Nanobody variants against a Bacillaceae MaoC-like protein

The site on this target, a MaoC-like domain-containing protein from Bacillaceae, poses a mixed chemical problem. A binder has to satisfy the backbone of an exposed strand, accommodate neighboring acidic and basic side chains, and fit against helices that present both methionines and polar backbone groups.

Target sequence: MFNLIQWTIKQEDIESYAHASGDHNPIHTDAEYAIKAGLPGCIAHGMLVMALGSRAIDEWCAEPLTSYDARFQAMTYPDEPLAIKGSWINEEAGKGSVIIENEAGEVKMKGIFTVKR

Starting nanobody (VHH): QVQLQESGGGLVQPGGSLRLSCAASGFTFEILLDSWVRQAPGKGLEVVSDINASSGNIYYADSVRGRFTISRDNAKNTLYLQMNSLKPEDTAVYYCAKLVRRSESRMSHYRGPGTQVTVSS

The two are predicted to dock like this:
Amino acid sequence: MFNLIQWTIKQEDIESYAHASGDHNPIHTDAEYAIKAGLPGCIAHGMLVMALGSRAIDEWCAEPLTSYDARFQAMTYPDEPLAIKGSWINEEAGKGSVIIENEAGEVKMKGIFTVKR
Amino acid sequence: QVQLQESGGGLVQPGGSLRLSCAASGFTFEILLDSWVRQAPGKGLEVVSDINASSGNIYYADSVRGRFTISRDNAKNTLYLQMNSLKPEDTAVYYCAKLVRRSESRMSHYRGPGTQVTVSS
Repeated sequence: MFNLIQWTIKQEDIESYAHASGDHNPIHTDAEYAIKAGLPGCIAHGMLVMALGSRAIDEWCAEPLTSYDARFQAMTYPDEPLAIKGSWINEEAGKGSVIIENEAGEVKMKGIFTVKR
Repeated sequence: QVQLQESGGGLVQPGGSLRLSCAASGFTFEILLDSWVRQAPGKGLEVVSDINASSGNIYYADSVRGRFTISRDNAKNTLYLQMNSLKPEDTAVYYCAKLVRRSESRMSHYRGPGTQVTVSS
């Protein structure tokens, strides 16, 4: 098990990502629109959630990431405390797993990664 | 199988130019982002530039803006980085990377093995 990393995405992080990426889908940036669409509020982009995982991997591993496959299982909300957990699947091959979940244990994303050996 | 291969690195004097290439093969999925990232000796990874495939938006790090140009040749499935007015602080291993959408709920990120750029007298 790698050291646990804790992170909270803030609405300003989501808005900064929307500007940088050009992804202005209003479910991310307009709370009234998101509520009318049936969400409890704005949600984070999948790519932003995936980036939290890659930052954790770069902190855990000295070798550079060569591949990283993410499966999203739930929406991630601003101000929702997240735990980023990781472990080796095959350390000699440089293959590992990363999971992002909230305090209630709801899985947001599961990833599989490989680092250079 | 997906493969990325960088080329075009080398030793160059300050003020010189290099053109990096990244050949991609085995990509059958929708491309979301094409990127160049670098790692200088003893430093973390820095995103140098990327192209959002959907919007066409291009990003440059402040440290390279105005000197580097990212481009893509879809017919050759090749990503380029034109590096002009090179400085010693540009010395790094340069990696190309691709983010792809595998399905509505799945994305994958791939990074090549890298090419060394050394800017030195």

Numbering runs sequentially along each chain, without an antibody scheme. All structures and effects on binding are computational predictions, and none is measured.

At the start, the binder's CDR3 loop and adjoining framework pair with the target strand from Thr66 to Phe72, while CDR2 meets target Ser21. Each round mutates the working design, the best binder so far.

Round 1 makes p.Leu33Met in CDR1, where the leucine only grazes target Met47. As a variant of the working design, this is predicted to be an equally effective binder. The methionine also just brushes Met47, so exchanging these similarly sized hydrophobic groups seems to change little. Leu33 stays.

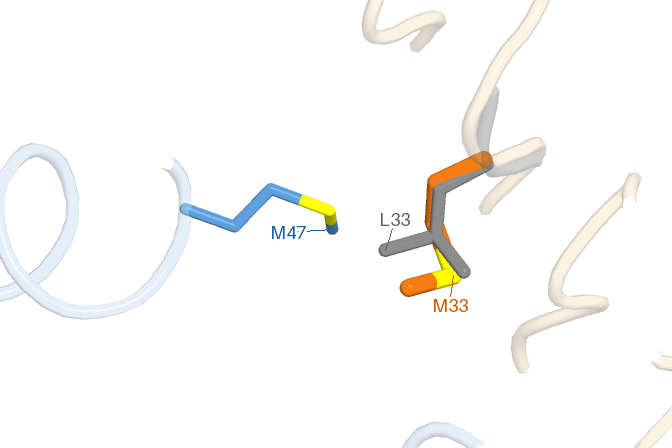
The p.Leu33Met site beside target Met47, with the old side chain gray, the new one orange and the target blue. Dashes in these pictures mark polar contacts in a single prediction; the text counts only contacts that most of the models share.

Round 2 tests p.Asn57Leu in CDR2, where the asparagine lightly contacts target Ser21 and Gly22. Relative to the working design, the mutation does not alter the modelled association. Leucine skims the same residues and target His19, probably burying too little surface to matter. Asn57 stays.

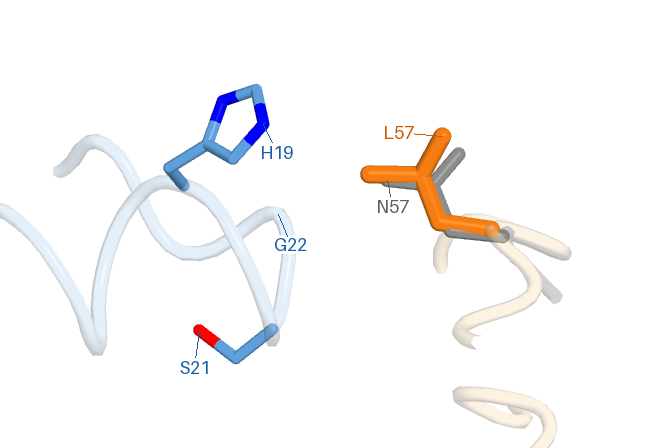
The p.Asn57Leu site with target His19, Ser21 and Gly22.

Round 3 brings p.Arg106Gly to CDR3. The arginine lies against target Asp69 and Arg71, forming a salt bridge with the first and holding a like charge near the second. Introduce glycine and the result is a predicted decline in binding. The variant has no reliable placement, but losing the side chain and loosening a strand-paired backbone could both contribute. Arg106 stays.

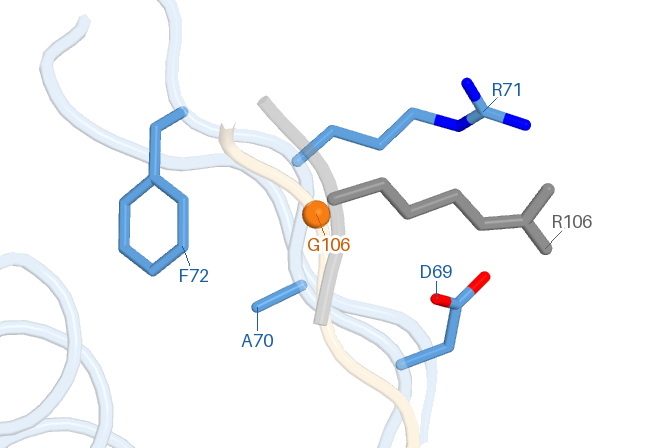
The p.Arg106Gly variant laid onto the earlier pose, with target Asp69, Ala70, Arg71 and Phe72.

Round 4 is p.Ser55Asp, at a CDR2 serine that hydrogen bonds to the backbone of target Ser21. After the mutation, the binder is expected to hold on about as tightly as the working design does. Aspartate loses the bond and only brushes target Ser21 and Gly22, suggesting that this bond contributes little here. Ser55 stays.

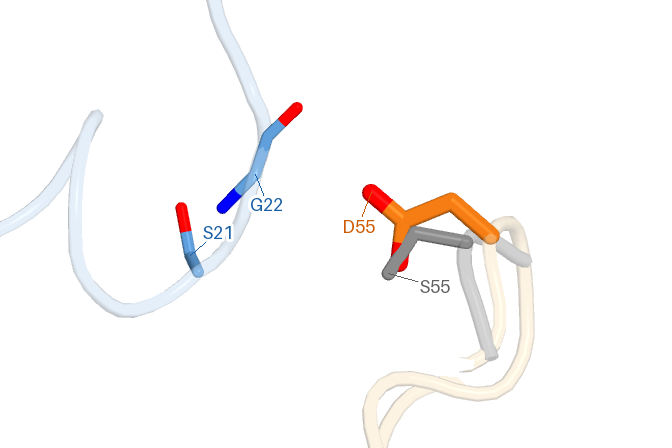
The p.Ser55Asp site with target Ser21 and Gly22.

Round 5 makes p.Leu99Ala in CDR3, where the leucine rests against the target's helical Met47 and Met50. The prediction flags this one as probably tighter than the working design. Alanine still contacts Met47, while binder Leu33, Ser55 and Asn57 settle against target Met47, Gly22 and Ser21, respectively. Binder Pro113 loses its backbone hydrogen bond to target Lys116. The smaller side chain may let CDR1 and CDR2 sit closer to the target. Ala99 is carried forward.

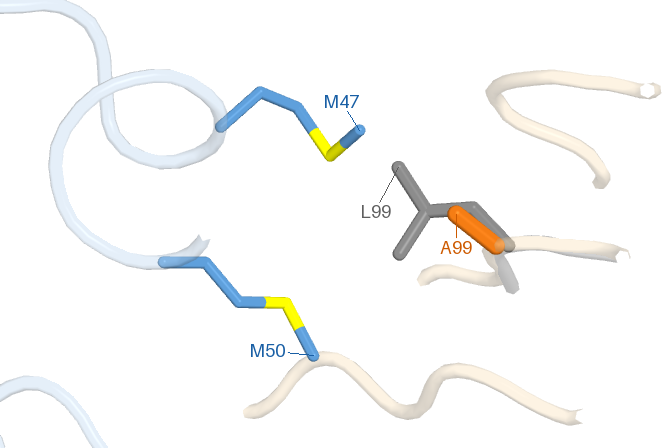
The p.Leu99Ala site with target Met47 and Met50.

Round 6 combines p.Ser105Ile and p.Met107Leu in CDR3. Ser105 pairs backbone to backbone with target Phe72. Met107 does likewise with target Ala70 and nestles among target Gly46, Met47, Met50 and Phe72. As a variant of the working design, this is predicted to be a far weaker binder. No dependable complex emerges. Branched leucine may fit poorly where flexible methionine sits, but the isoleucine could also be responsible. Neither is kept.

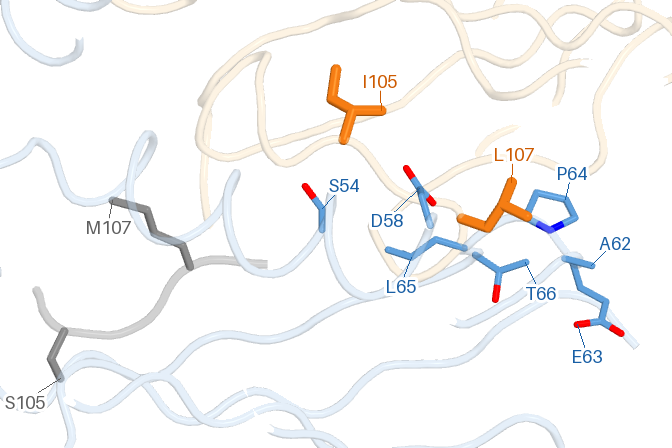
The p.Ser105Ile and p.Met107Leu variant laid onto the earlier pose, with target Ser54, Asp58 and Ala62 through Thr66.

Round 7 tests p.Leu32Ile in CDR1, where the leucine leans on target Met47. Relative to the working design, the computed association is essentially unaltered. Isoleucine keeps that contact, so either isomer appears to serve, although a salt bridge from binder Arg102 to target Asp69 disappears. Leu32 stays.

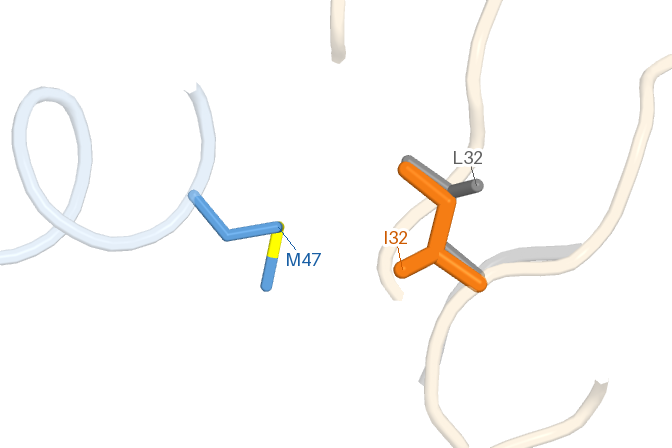
The p.Leu32Ile site with target Met47.

Round 8 pairs p.Leu33Tyr with p.Tyr110Arg. Leu33 sits against target Met47, and Tyr110 in CDR3 against target Ser67. Introduce both and there is no appreciable shift in predicted binding. Each new residue keeps its predecessor's partner, and Arg110 adds a salt bridge to target Asp69. Binder Asn57, Tyr95 and Ala99 lose their packing against target Ser21, Pro64 and Met47, respectively, so gains and losses may cancel. Neither mutation is kept.

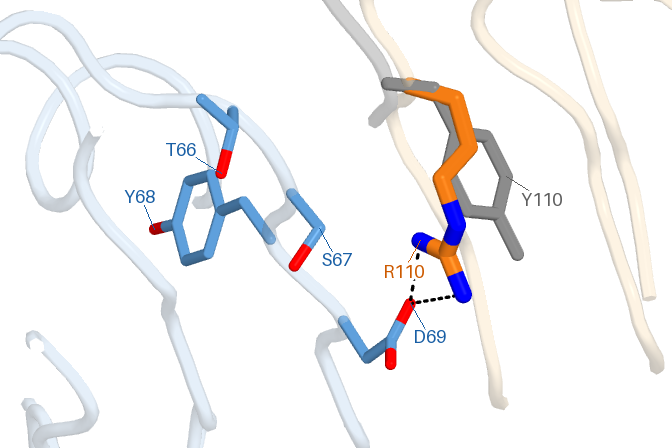
The p.Tyr110Arg site with target Thr66 through Asp69.

Round 9 is p.Asn57Trp, replacing an asparagine that now rests on target Ser21 and Gly22. After the mutation, the modelled binder holds on more loosely than the working design does. Tryptophan contacts Gly22 and hydrogen bonds to the backbone of target His19, and binder Tyr59 reaches target Ala20. However, binder Asn52 loses its packing on Ser21, and binder Ser55 loses its hold on Ser21 and Gly22. The bulky indole probably displaces its CDR2 neighbors. Asn57 stays.

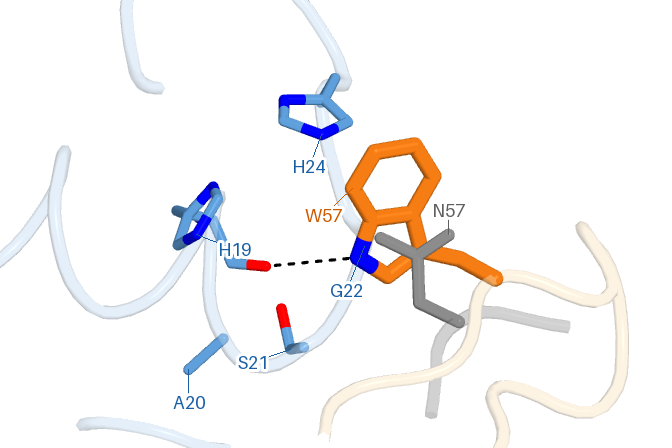
The p.Asn57Trp site with target His19 through Gly22 and His24.

Round 10 takes p.Leu33Tyr alone, at the leucine touching target Met47. The prediction flags it as probably looser than the working design. Tyrosine keeps that contact, but binder Asn52, Ser55 and Asn57 lose packing around target Ser21 and Gly22, as though the larger ring nudges CDR2 away. This suggests that Arg110 offsets a cost of Tyr33 in round 8. Leu33 stays.

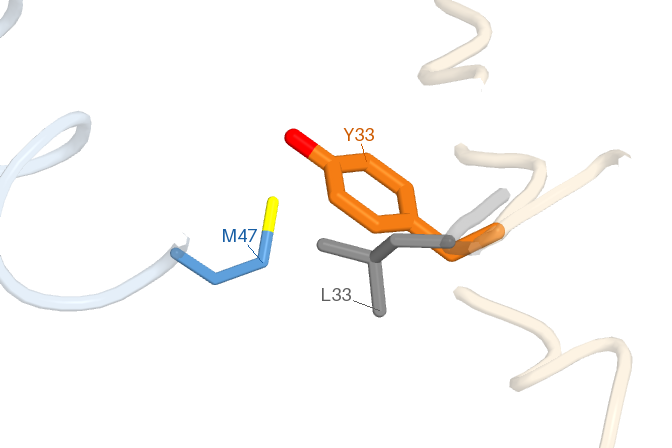
The p.Leu33Tyr site with target Met47.

Round 11 combines p.Ser105Trp and p.Tyr110Glu. The serine shares a backbone hydrogen bond with target Phe72, and the tyrosine covers target Ser67. This variant of the working design is predicted to be a weaker binder. Trp105 keeps the bond and also lies against Phe72, while Glu110 only grazes target Thr66 and Ser67. Binder Leu45 replaces Tyr95 against target Pro64, and binder Asn57 and Arg102 lose contacts with target Ser21 and Asp69, respectively. Either mutation could account for the cost, and both are dropped.

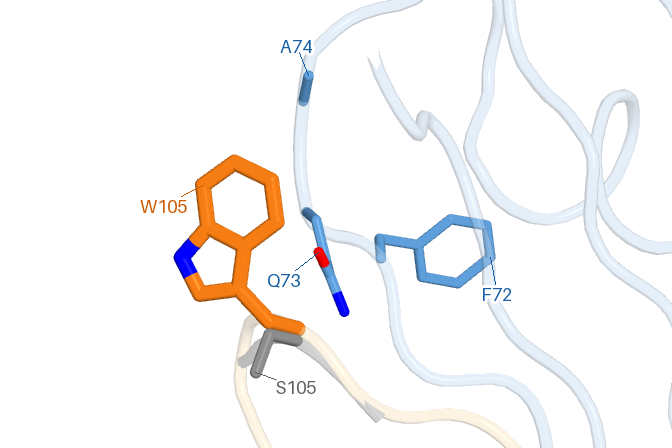
The p.Ser105Trp site with target Phe72, Gln73 and Ala74.

Round 12 makes p.Arg106Gln and p.Tyr110Asn. The arginine bridges to target Asp69 and lies along target Arg71, and the tyrosine rests on target Ser67. Relative to the working design, the pair greatly weakens the predicted association. The binder's position becomes uncertain. Smaller polar side chains may cover the strand less well, though their separate effects are unknown. Neither is kept.

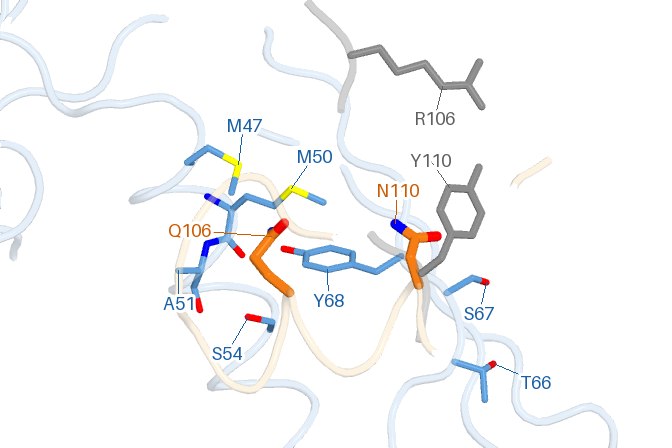
The p.Arg106Gln and p.Tyr110Asn variant laid onto the earlier pose, with target residues including Met47, Met50 and Thr66 through Tyr68.

Round 13 isolates p.Ser105Trp, at the serine whose backbone pairs with target Phe72. Introduce it alone and the result is a steep decline in predicted binding. There is no trustworthy bound arrangement to inspect. Tryptophan may be hard to accommodate here, but the contacts do not explain why it fares less badly alongside Glu110. Ser105 stays.

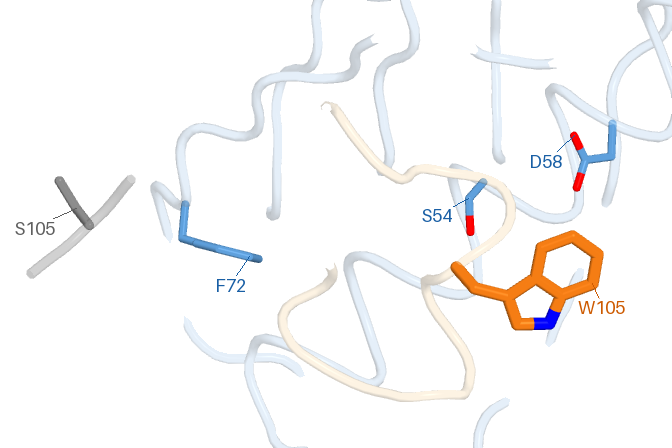
The p.Ser105Trp variant laid onto the earlier pose, with target Ser54, Asp58 and Phe72.

Round 14 combines p.Arg106Tyr and p.His109Tyr in CDR3. Arg106 forms its salt bridge with target Asp69 while lying against the like-charged target Arg71. His109 touches target Tyr68 and pairs with its backbone. After both mutations, the binder is expected to hold on far more tightly than the working design does. Tyr106 lies across Asp69 and Arg71, and Tyr109 keeps the Tyr68 contacts while reaching target Leu65. Binder Arg102 also loses its bridge to Asp69. Relief of charge repulsion and broader aromatic packing plausibly outweigh the lost bridges, though neither mutation can be credited alone. Both are carried forward.

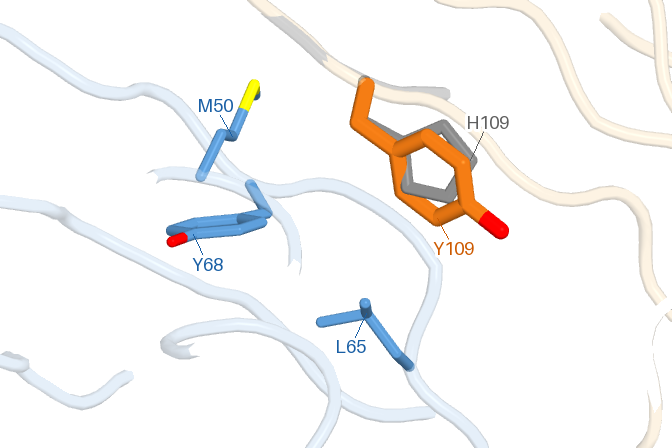
The p.His109Tyr site with target Met50, Leu65 and Tyr68.

Round 15 tests p.Leu33Pro with p.Tyr106Lys. The leucine contacts target Met47, and the tyrosine spans target Asp69 and Arg71. The prediction flags the pair as probably much looser than the working design. New contacts cannot be assigned with confidence. Proline may distort CDR1, and lysine would return a positive charge to the vicinity of Arg71, so either could contribute. Both are dropped.

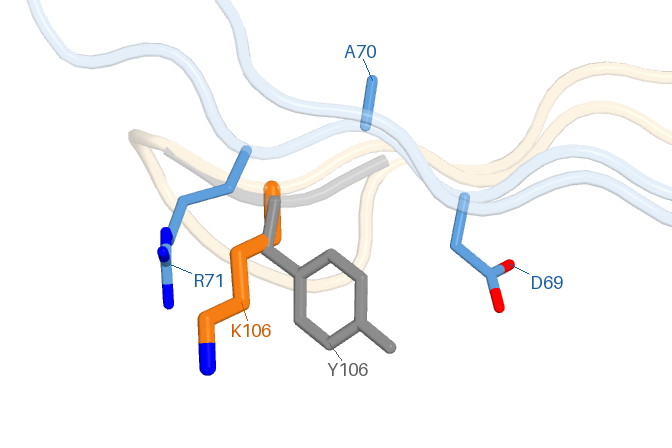
The p.Tyr106Lys site with target Asp69, Ala70 and Arg71.

Round 16 makes p.Ser105Phe, again at the backbone partner of target Phe72. As a variant of the working design, it is computed to be an equally effective binder. Phenylalanine preserves the hydrogen bond and adds packing against Phe72 without evident benefit. Some bulk therefore seems tolerable here, at least in this background. Ser105 stays.

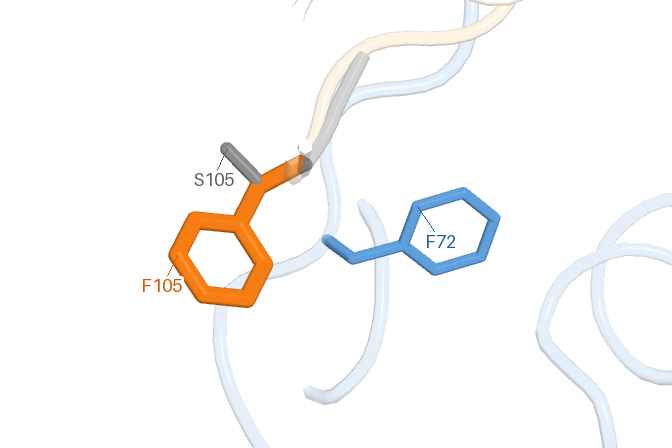
The p.Ser105Phe site with target Phe72.

Round 17 is p.Asn52Phe in CDR2, where the asparagine touches target Ser21 and hydrogen bonds to its backbone. Relative to the working design, the mutation strengthens the predicted association. Phenylalanine gives up the bond and lies against target Tyr17, Ala20 and Ser21. Covering this partly nonpolar helix face is probably worth more than a hydrogen bond that competes with water. Phe52 is carried forward.

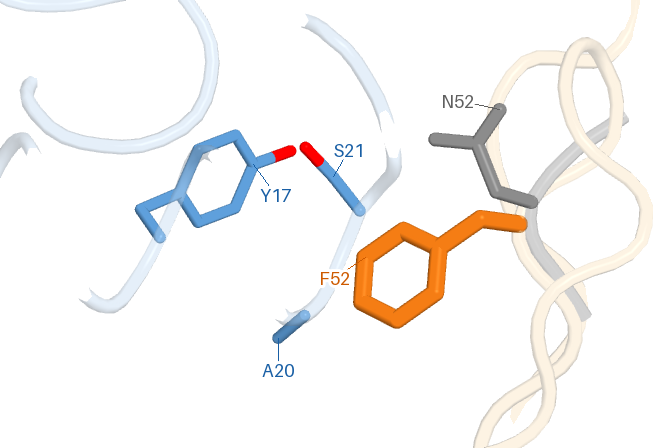
The p.Asn52Phe site with target Tyr17, Ala20 and Ser21.

Round 18 tests p.Ser105Glu, at the serine bonded through its backbone to target Phe72. Introduce glutamate and the result is a large decline in predicted binding. The backbone bond survives, so the contacts do not explain the loss. One possibility is the cost of partly stripping water from an unpaired carboxylate. Ser105 stays.

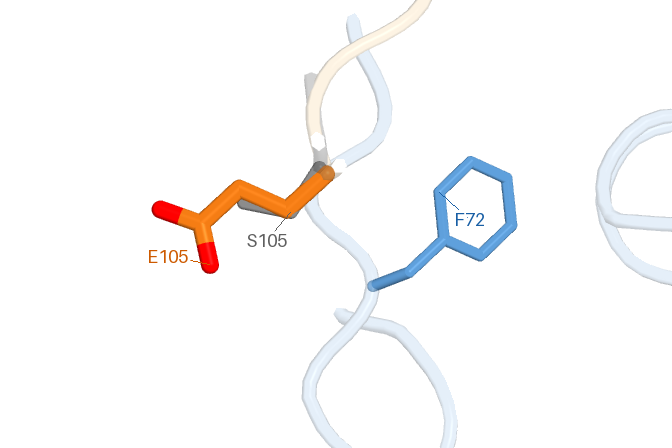
The p.Ser105Glu site with target Phe72.

The best design overall comes from round 17 and carries p.Asn52Phe, p.Leu99Ala, p.Arg106Tyr and p.His109Tyr. It is predicted to bind far better than the start, with a confidently modelled interface.

Final sequence: QVQLQESGGGLVQPGGSLRLSCAASGFTFEILLDSWVRQAPGKGLEVVSDIFASSGNIYYADSVRGRFTISRDNAKNTLYLQMNSLKPEDTAVYYCAKAVRRSESYMSYYRGPGTQVTVSS

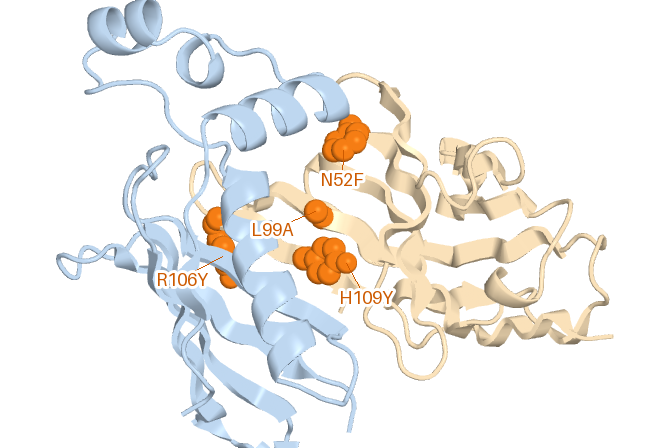
The whole final complex, with the target pale blue, the binder pale orange and side chains that differ from the start as orange spheres.

The predictions favor a binder that pairs with the target strand, using the backbones of residues 105, 107, 109 and 111 against target Phe72, Ala70, Tyr68 and Thr66. Along this stretch they favor tyrosines together at 106 and 109, the first over target Asp69 and Arg71 and the second against target Leu65 and Tyr68. Binder Met107 fills the hydrophobic patch around target Met47, Met50 and Phe72, and binder Tyr110 covers target Ser67, though neither is varied alone. Beside the helices, the preference is for small alanine at binder position 99, aliphatic side chains at 32 and 33, and phenylalanine at 52.

The predictions argue against tyrosine alone at binder position 33 and tryptophan at 57, both of which cost CDR2 contacts, and against tryptophan or glutamate at 105 and glycine at 106. They also disfavor the pairs Ile105 with Leu107, Gln106 with Asn110, and Pro33 with Lys106. Added bulk appears to help only at select positions, where it covers more of the target without unseating its neighbors.